Editing an antibody Fv against a Paracoccus head-tail adaptor protein

An arginine on a loop near the target's C-terminus offers its positive charge to the antibody, and the starting design meets it with a glutamate. The target is a head-tail adaptor protein from Paracoccus, possibly just one domain of it. Nothing here is measured in a lab: structures and outcomes alike are computed.

Target sequence: MSEDHLRSGRRRDTVVFQSPVESRDRDGKLVQGWEDQFTVSAHVKPLRGSEAVMQARVSARAPAILSVRLSAQTLRIMADWRAVVEGRIFDLKELPRRTNRPRFLEMLVEAGG

Starting Fv: VH: EVQLVQSGAEVKKPGESLRISCKGSGYSFADHWITWVRQMPGKGLEWMGRIYPDNSKINYSPSFQGHVTISADKSISTAYLQWSSLKASDTAMYYCARDEDPDLFDFDYWGQGTLVTVSS VL: DIQMTQSPSSLSASVGDRVTITCRASQSVYRLLNWYQQKPGKAPKLLIYAASSLQSGVPSRFSGSGSGTDFTLTISSLQPEDFATYYCQQSADRKSITFGQGTKVEIK

Structure prediction before any mutation:
């Protein structure tokens, strides 16, 4: 039962992970940008889990736990990357860490808008 | 229980051919990559390549491409490493191992090794 | 090819010591790094995968850390069965998997 549940998944979001890139403007100053690295399925769990927190997520910072399968792609994620879920940007707040689920990574993220 | 059992030690002369084997049991053999690793006497580990037995897809290390042949027979759950003409420098211990995750190349189960000695 | 360089090449330690082994990659391997233990006459044994994840059945005194080019395997309290050679291995270059040259841990 639990193995089939994990393989089939109940709900998944499509997440694009982006790495920071630097460029210089015409004045020679460093400008921070973002580069798409890969797209994976993920589970987004809002911290505290309340419906009120989810309803406020557009207008306020909303911490969440992002869970992805451990893979060659997701092992490239660094703490200064960000995640895009259905157009919403989440800043990573930690290096992805292992969990009690084998072969999965979790990371604390925060949405700003 | 996952097991990889390799064929016995071999003593050969330069120029001879050789095929050694690695038989897997206790798991779905065809659905996991099998890697070959060389360890020369007193030296470290060298990845030689791997095969996916279901479709016989092979990845060779550039250092071993053209020097060995990797193959598998999924009907008997066996992978093979073969030389057409052995050299004295082929004297080594050869391990097979299972890739736990094809993306990570984390080798979770290993055969006991096959010692190949090539001397005149 | 990504070259993996371990330090030290060998070390002597006593039972109960904290042992630290380092592994440096010639270019970033992210966290695509595994650690193995090999005892004389035996096949290698997977200890750590993905830089810091402990393989099932491996004692918790083993830990791994690092990302990018610098990695560390730590044995918090060395036991008699831990005297062995340890290897790091990268899989960031999926066409040319490479191991470090090994670190031999000997009894003092």
């Amino acid at each position: 039962m639990s193995e089939d549940h994990l393989r089939s998944g109940r709900r998944r979001d499509t997440v694009v992970f982006q790495s920071p890139v630097e460029s210089r403007d015409r004045d020679g100053k460093l400008v921070q940008g973002w580069e798409d690295q890969f797209t994976v399925s993920a589970h987004v769990k809002p911290l505290r889990g309340s419906e009120a927190v989810m309803q406020a997520r557009v207008s306020a910072r909303a911490p969440a736990i992002l869970s992805v399968r451990l893979s060659a792609q997701t092992l490239r994620i660094m703490a200064d990357w960000r995640a895009v879920v259905e157009g919403r940007i989440f800043d990573l707040k930690e290096l992805p860490r292992r969990t009690n689920r084998p072969r999965f990574l979790e990371m604390l993220v925060e949405a700003g808008g | 229980e996952v097991q990889l059992v390799q064929s016995g030690a071999e003593v050969k002369k330069p120029g001879e051919s050789l095929r050694i084997s690695c038989k897997g049991s206790g798991y779905s053999f065809a659905d996991h990559w099998i890697t070959w690793v060389r360890q020369m006497p007193g030296k470290g580990l060298e990845w030689m390549g791997r095969i996916y037995p279901d479709n016989s897809k092979i990845n060779y290390s550039p250092s071993f491409q053209g020097h060995v042949t990797i193959s598998a027979d999924k009907s008997i759950s066996t992978a093979y490493l073969q030389w057409s003409s052995l050299k004295a420098s082929d004297t080594a211990m050869y391990y097979c191992a299972r890739d736990e995750d094809p993306d990570l190349f984390d080798f979770d189960y290993w055969g006991q090794g096959t010692l190949v000695t090539v001397s005149s | 090819d990504i070259q993996m360089t371990q330090s030290p090449s060998s070390l002597s330690a006593s039972v109960g010591d904290r042992v630290t082994i380092t592994c440096r990659a010639s270019q970033s391997v992210y966290r695509l790094l595994n650690w193995y233990q090999q005892k004389p006459g035996k096949a290698p044994k997977l200890l750590i995968y993905a830089a810091s994840s402990l393989q099932s059945g491996v004692p918790s005194r083993f830990s791994g850390s690092g990302s990018g080019t610098d990695f560390t395997l730590t044995i918090s309290s060395l036991q008699p069965e831990d005297f062995a050679t340890y290897y790091c291995q990268q899989s960031a270059d999926r066409k040319s998997i490479t191991f470090g040259q090994g670190t031999k841990v000997e009894i003092k």

Numbering runs sequentially along each chain, not by an antibody scheme. That arginine is target Arg103, and its partner is heavy-chain Glu100 in CDR-H3. Light-chain CDR-L1 lies against a helical stretch of the target at Leu75 and Arg76. Each candidate is built on, and compared with, the best design so far, the incumbent.

1. The edit is tyrosine in place of heavy-chain His32, a CDR-H1 residue with no lasting hold on the target. The resulting complex is likely looser than the incumbent's. The candidate has no reliable pose, and the contacts do not explain the loss.

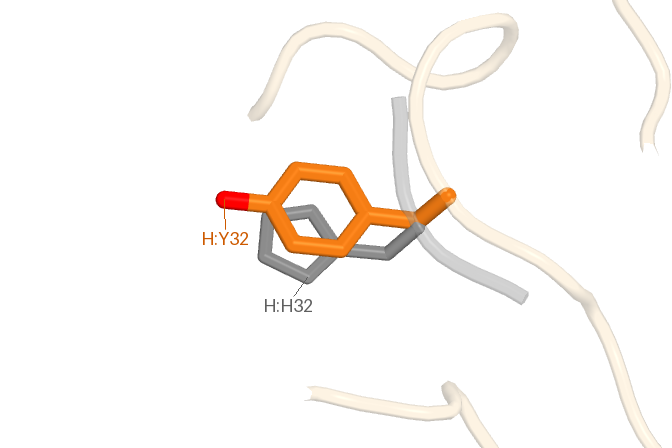
Tyrosine in place of heavy-chain His32, with the old side chain gray and the new one orange; target residues, blue in these close-ups, are too distant to appear. Throughout, dashed lines are the polar contacts of just the one model drawn; only those that persist from model to model count as bonds in the text.

2. This candidate has tryptophan in place of heavy-chain Glu100, which pairs with target Arg103, and valine in place of light-chain Tyr30, which rests on target Arg76. Under these edits, predicted affinity moves downward. No trustworthy pose emerges. One edit removes a complementary charge and the other a broad ring, so either could be responsible.

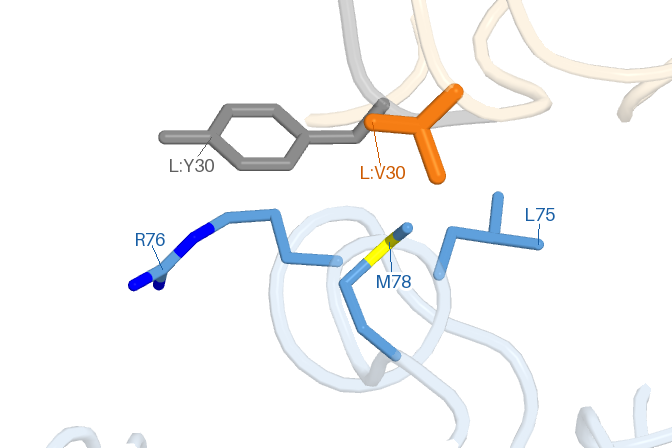
Valine in place of light-chain Tyr30, near target Leu75, Arg76 and Met78.

3. Here we have asparagine in place of heavy-chain Asp106 in CDR-H3 and isoleucine in place of light-chain Tyr49 in the framework. Neither original keeps steady contact with the target. Predicted binding after these edits is about the same. The replacements also stay out of contact, which probably explains the indifference, and the incumbent stays.

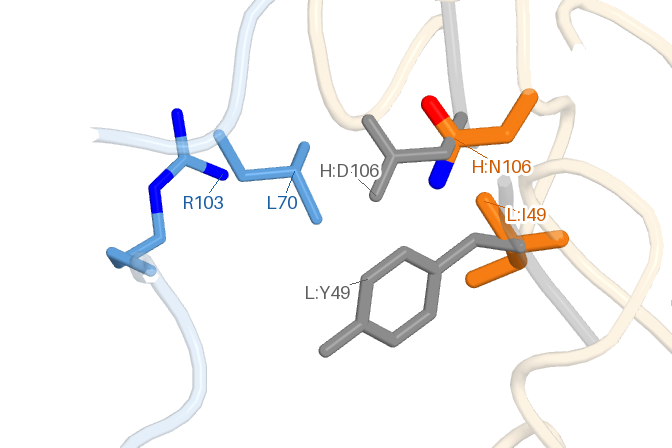
Isoleucine in place of light-chain Tyr49 and asparagine in place of heavy-chain Asp106, with target Leu70 and Arg103.

4. Phenylalanine goes in place of both light-chain Tyr30 and Arg31. Tyr30 leans on target Arg76, while Arg31 lies against target Leu75, Leu95 and Pro96 and hydrogen-bonds to the backbone at Leu75, Ile77 and Pro96. There is reason to expect that the pair makes binding weaker. The candidate cannot be placed with confidence. Rigid rings without polar groups may fit poorly here, though the two edits cannot be separated.

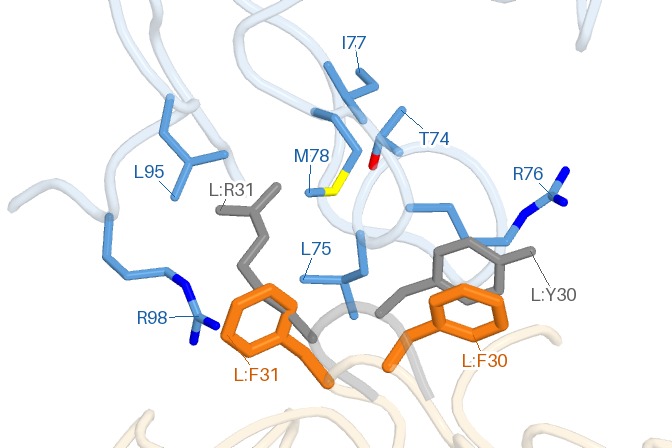
Phenylalanine in place of light-chain Tyr30 and Arg31, beside target Thr74 through Met78, Leu95 and Arg98.

5. The edit is tryptophan in place of light-chain Tyr30, the ring against target Arg76. All told, this variant is predicted to bind more strongly, and it becomes the incumbent. Trp30 keeps the Arg76 contact and also reaches target Met78. The larger ring plausibly covers more of these long side chains, both of which tend to sit well against aromatic faces.

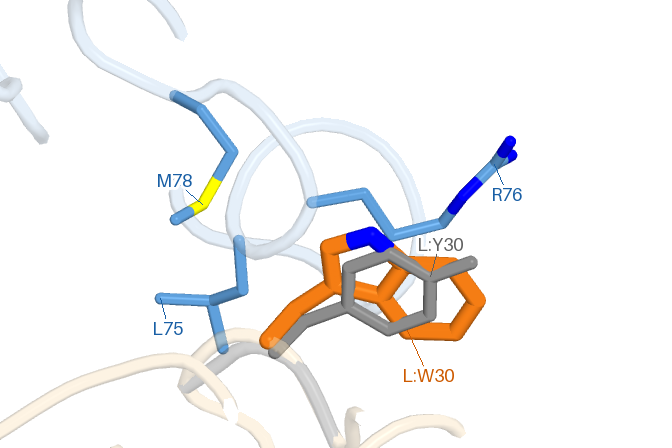
Tryptophan in place of light-chain Tyr30, with target Leu75, Arg76 and Met78.

6. This candidate puts tyrosine in place of light-chain Ser53, a CDR-L2 residue that just grazes target Leu70 and Arg98. If we introduce it, we should expect much looser binding. No dependable pose is found. A light touch need not mean spare room, and the ring may simply be too big.

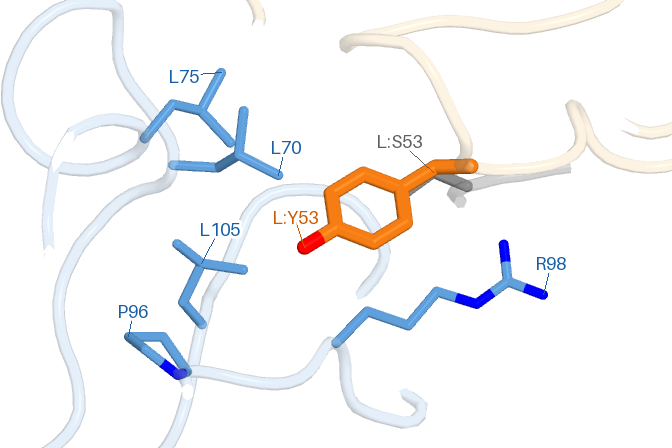
Tyrosine in place of light-chain Ser53, among target Leu70, Leu75, Pro96, Arg98 and Leu105.

7. The edits are valine in place of light-chain Arg31 and glutamine in place of light-chain Arg94. Arg31 hydrogen-bonds to the target backbone at Thr74, Leu75, Ile77 and Pro96 and lies against Leu75, Leu95 and Pro96, while Arg94, in CDR-L3, only brushes target Ala72. The complex bearing both edits is likely tighter than the incumbent's, so both carry forward. Val31 lightly touches target Leu75 and Arg98, Gln94 has no steady partner, and the pose shifts. Heavy-chain Glu100 gains a salt bridge to target Arg69, heavy-chain Asp101 trades its bridges to target Arg69 and Arg103 for contact with Ser71, and heavy-chain Leu104 moves from target Leu70 to Ala72. Shedding positive charge opposite an arginine-rich surface may outweigh the lost hydrogen bonds, but neither edit can claim the gain alone.

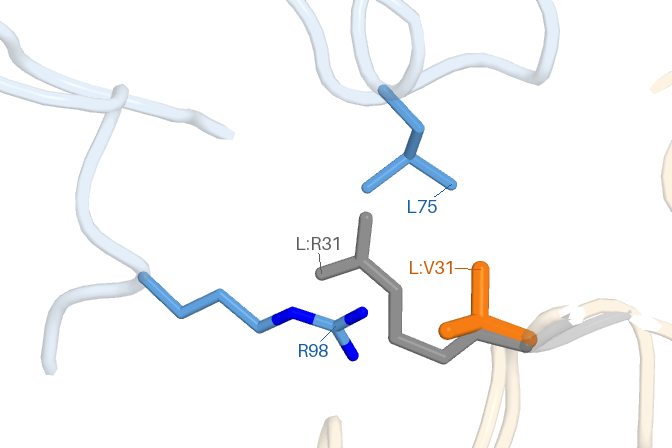
Valine in place of light-chain Arg31, near target Leu75 and Arg98, with the old binder laid onto the new pose.

8. Tyrosine in place of heavy-chain His32 returns on the current incumbent, where the histidine still has no steady target partner. Under this edit, predicted affinity does not appreciably move, and the incumbent stays. Tyr32 finds no partner either. The contrast with candidate 1 suggests that an edit's effect depends on the design around it.

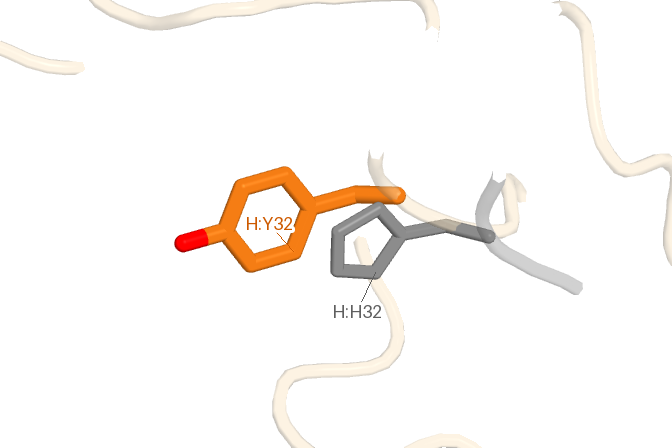
Tyrosine in place of heavy-chain His32, with no target residue close enough to draw.

9. This candidate has lysine in place of heavy-chain Asp103, which sits against target Ala72, and threonine in place of light-chain Val31, which skims target Leu75 and Arg98. Predicted binding after these edits is much weaker. The pose is too uncertain to read. Reversing a negative charge near the target's arginines is a plausible cause, but the more polar residue at light-chain position 31 may share the blame.

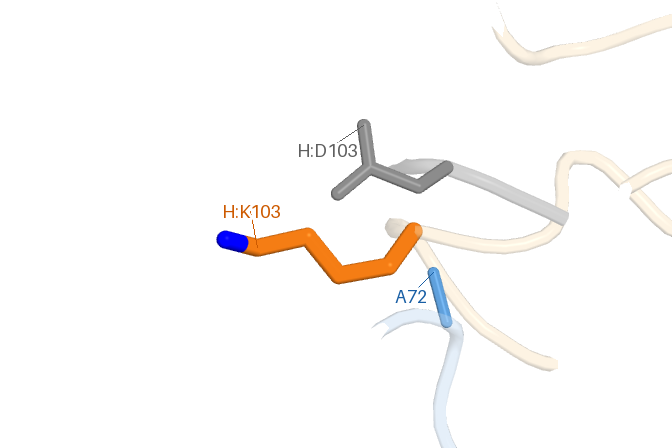
Lysine in place of heavy-chain Asp103, beside target Ala72.

10. The edit is threonine in place of light-chain Ser53, which now hydrogen-bonds to target Arg98. There is reason to expect that this makes binding much weaker. No convincing pose results. Threonine keeps a hydroxyl and adds only a methyl group, so, taken with the tyrosine in candidate 6, it suggests very little room at this position.

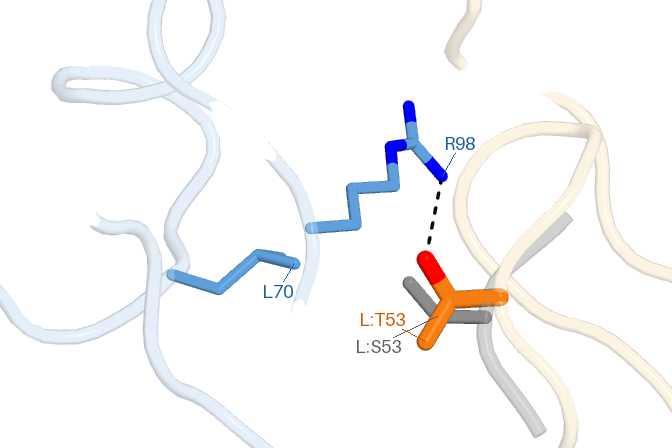
Threonine in place of light-chain Ser53, with target Leu70 and Arg98.

11. Here tyrosine goes in place of heavy-chain Leu104, a CDR-H3 residue resting on target Ala72. All told, the variant is predicted to bind far more weakly. Its placement is unreliable. A longer, flat side chain with a polar tip probably cannot fill the space that a compact, greasy leucine does.

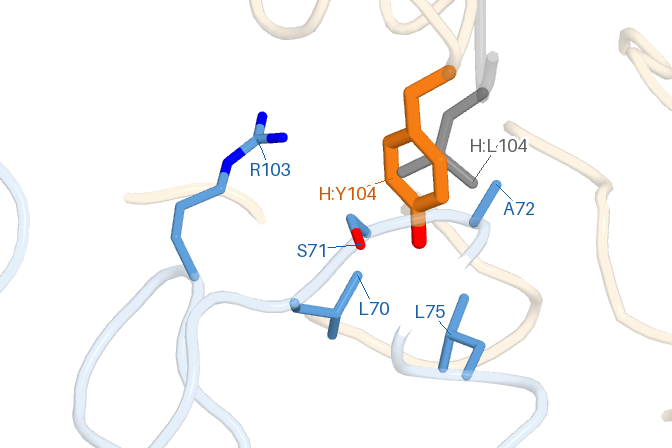
Tyrosine in place of heavy-chain Leu104, laid onto the earlier pose near target Leu70, Ser71, Ala72, Leu75 and Arg103.

12. The edit is tyrosine in place of heavy-chain Trp33, which has no persistent target contact from its spot in CDR-H1. If we introduce it, we should expect roughly steady binding, and the incumbent stays. Tyr33 also remains clear of the target, so swapping one aromatic for another here seems to matter little.

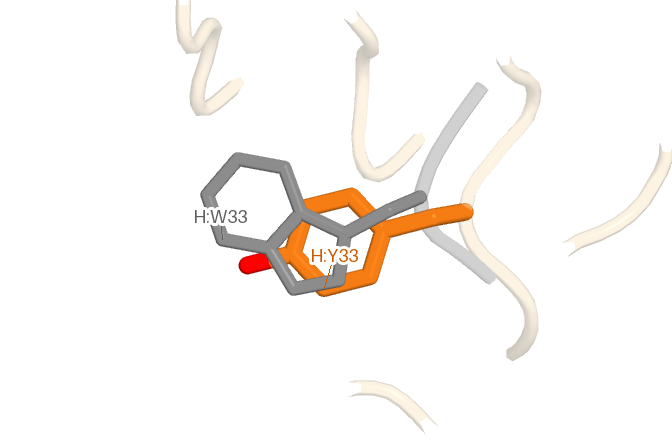
Tyrosine in place of heavy-chain Trp33, with no target residue within drawing range.

13. This candidate combines tyrosine in place of heavy-chain His32, still without a steady partner, and aspartate in place of light-chain Ser52, which hydrogen-bonds to target Arg98. The complex is likely much tighter than the incumbent's, and both edits carry forward. Asp52 forms a salt bridge with Arg98, while Tyr32 stays out of contact. The pose shifts: heavy-chain Asp101 leaves target Ser71 and regains its bridges to Arg69 and Arg103, and heavy-chain Asp103 settles on Ser71. Heavy-chain Glu100 lets go of target Arg69, and heavy-chain Leu104 of target Ala72. Since Tyr32 alone changes little in candidate 8, the aspartate is the likely driver, turning a neutral hydrogen bond into a charge pair.

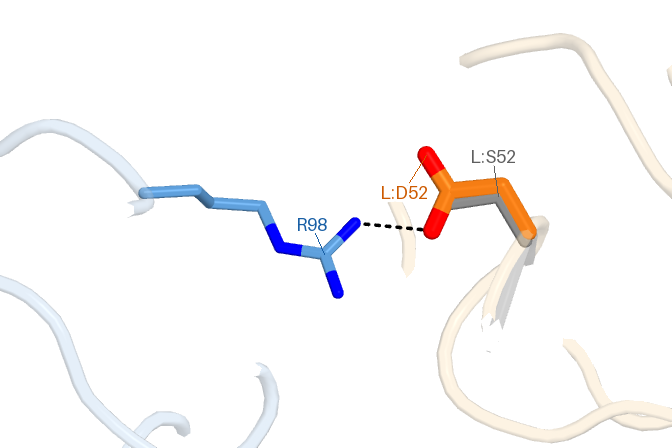
Aspartate in place of light-chain Ser52, facing target Arg98, with the old binder laid onto the new pose.

14. The edits are tyrosine in place of light-chain Trp30 and arginine in place of light-chain Val31, both starting residues. Trp30 now covers target Ala72, Leu75 and Arg76, and Val31 nestles against target Leu70 and Arg98. Under these edits, predicted affinity moves sharply downward. No clear pose survives. The smaller ring may cover less, and an arginine beside target Arg98 may bring crowding and repulsion, but their shares are unknown.

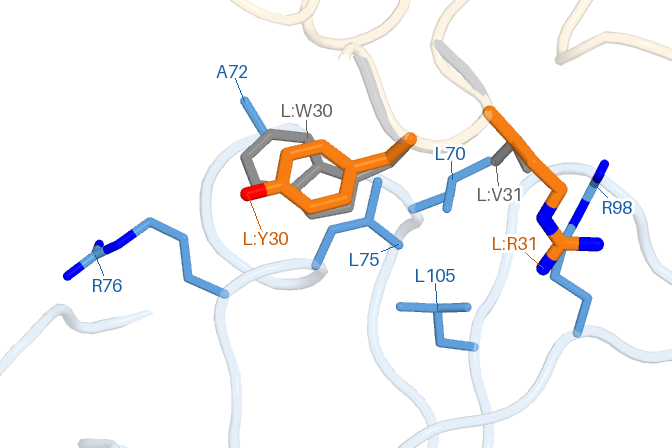
Tyrosine in place of light-chain Trp30 and arginine in place of light-chain Val31, laid onto the earlier pose near target Leu70, Ala72, Leu75, Arg76 and Arg98.

15. Here we have glycine in place of heavy-chain Ser28, which has no steady target contact, and glutamate in place of heavy-chain Asp101, which bridges target Arg69 and Arg103. Predicted binding after these edits is much weaker. The candidate has no credible pose. Glutamate keeps the charge but may carry it too far to suit both arginines, although a more flexible CDR-H1 from the glycine could also contribute.

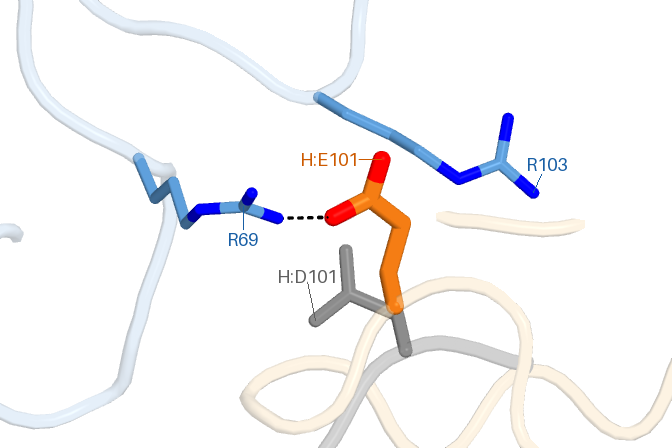
Glutamate in place of heavy-chain Asp101, with target Arg69 and Arg103.

16. This candidate has serine in place of heavy-chain Pro102, which holds no steady target contact, and arginine in place of light-chain Gln94, which now rests on target Ala72. There is reason to expect that the pair makes binding much weaker. In a shifted pose, Ser102 touches target Ser71 and makes a backbone hydrogen bond with Ala72, which Arg94 only grazes. Heavy-chain Asp101 loses target Arg103, and heavy-chain Asp103 loses target Ser71. Heavy-chain Glu100 picks up target Arg69, and heavy-chain Leu104 slides from target Leu70 to Ser71 and Ala72. The new contacts apparently do not repay the lost ones, and either a less rigid CDR-H3 or the restored positive charge could be the cause.

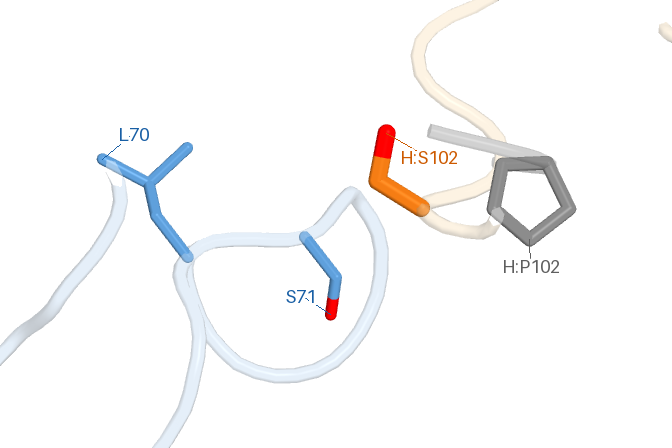
Serine in place of heavy-chain Pro102, near target Leu70 and Ser71, with the old binder laid onto the new pose.

17. The edits are histidine in place of heavy-chain Glu100, the partner of target Arg103, and aspartate in place of light-chain Ala50, which shares a backbone hydrogen bond with target Arg98. All told, the variant is predicted to bind far more weakly. Its pose cannot be pinned down. Histidine gives up the negative charge and aspartate may crowd a snug spot, so either could be at fault.

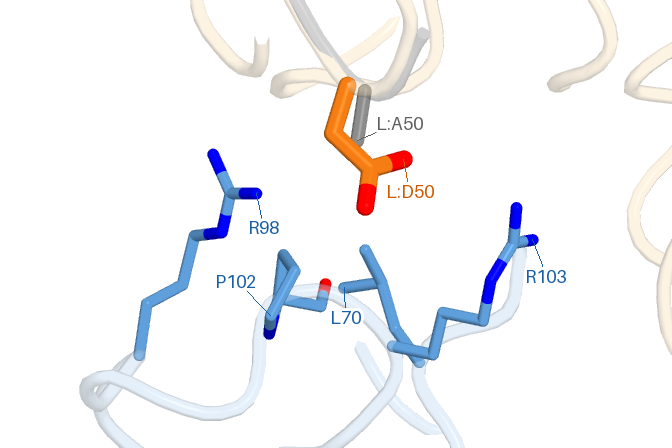
Aspartate in place of light-chain Ala50, laid onto the earlier pose among target Leu70, Arg98, Pro102 and Arg103.

The best design overall is candidate 13: VH: EVQLVQSGAEVKKPGESLRISCKGSGYSFADYWITWVRQMPGKGLEWMGRIYPDNSKINYSPSFQGHVTISADKSISTAYLQWSSLKASDTAMYYCARDEDPDLFDFDYWGQGTLVTVSS VL: DIQMTQSPSSLSASVGDRVTITCRASQSVWVLLNWYQQKPGKAPKLLIYAADSLQSGVPSRFSGSGSGTDFTLTISSLQPEDFATYYCQQSADQKSITFGQGTKVEIK

It differs from the start by heavy-chain Tyr32 and light-chain Trp30, Val31, Asp52 and Gln94. It is predicted to bind far more strongly than the start, with moderate confidence in the modelled interface.

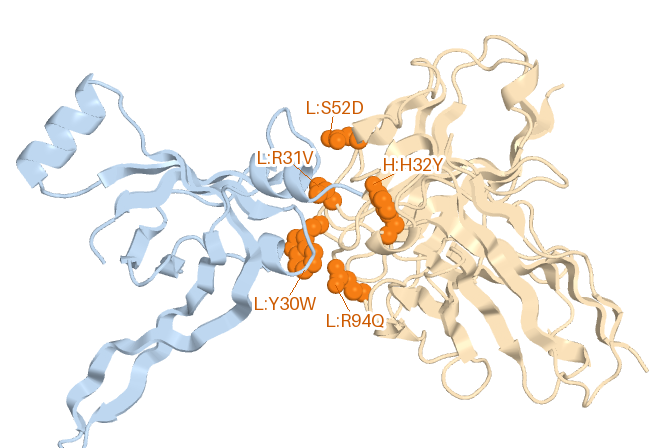
The whole final complex, with the target pale blue, the binder pale orange and the side chains that differ from the start as orange spheres.

The predictions favor well-placed acids opposite the target's arginines. Light-chain Asp52 pairs with target Arg98, heavy-chain Asp101 spans target Arg69 and Arg103, and heavy-chain Glu100 and Asp106 also engage Arg103. Asp106 and light-chain Tyr49, which lies against target Pro102 and Arg103, are dispensable in candidate 3, but that result predates their contacts.

For the patch formed by target Leu70, Ala72, Leu75 and Arg76, the predictions favor a broad aromatic at light-chain Trp30, with compact aliphatic residues at light-chain Val31 and Leu32 and heavy-chain Leu104. Light-chain Ser53 should stay small, and probably Ala50 too.

The clearest things to avoid are extra bulk at light-chain position 53 and tyrosine at heavy-chain position 104. Paired edits also argue, less directly, against positive charge at light-chain positions 31 and 94 or heavy-chain position 103, and against disturbing heavy-chain Glu100, Asp101 or Pro102.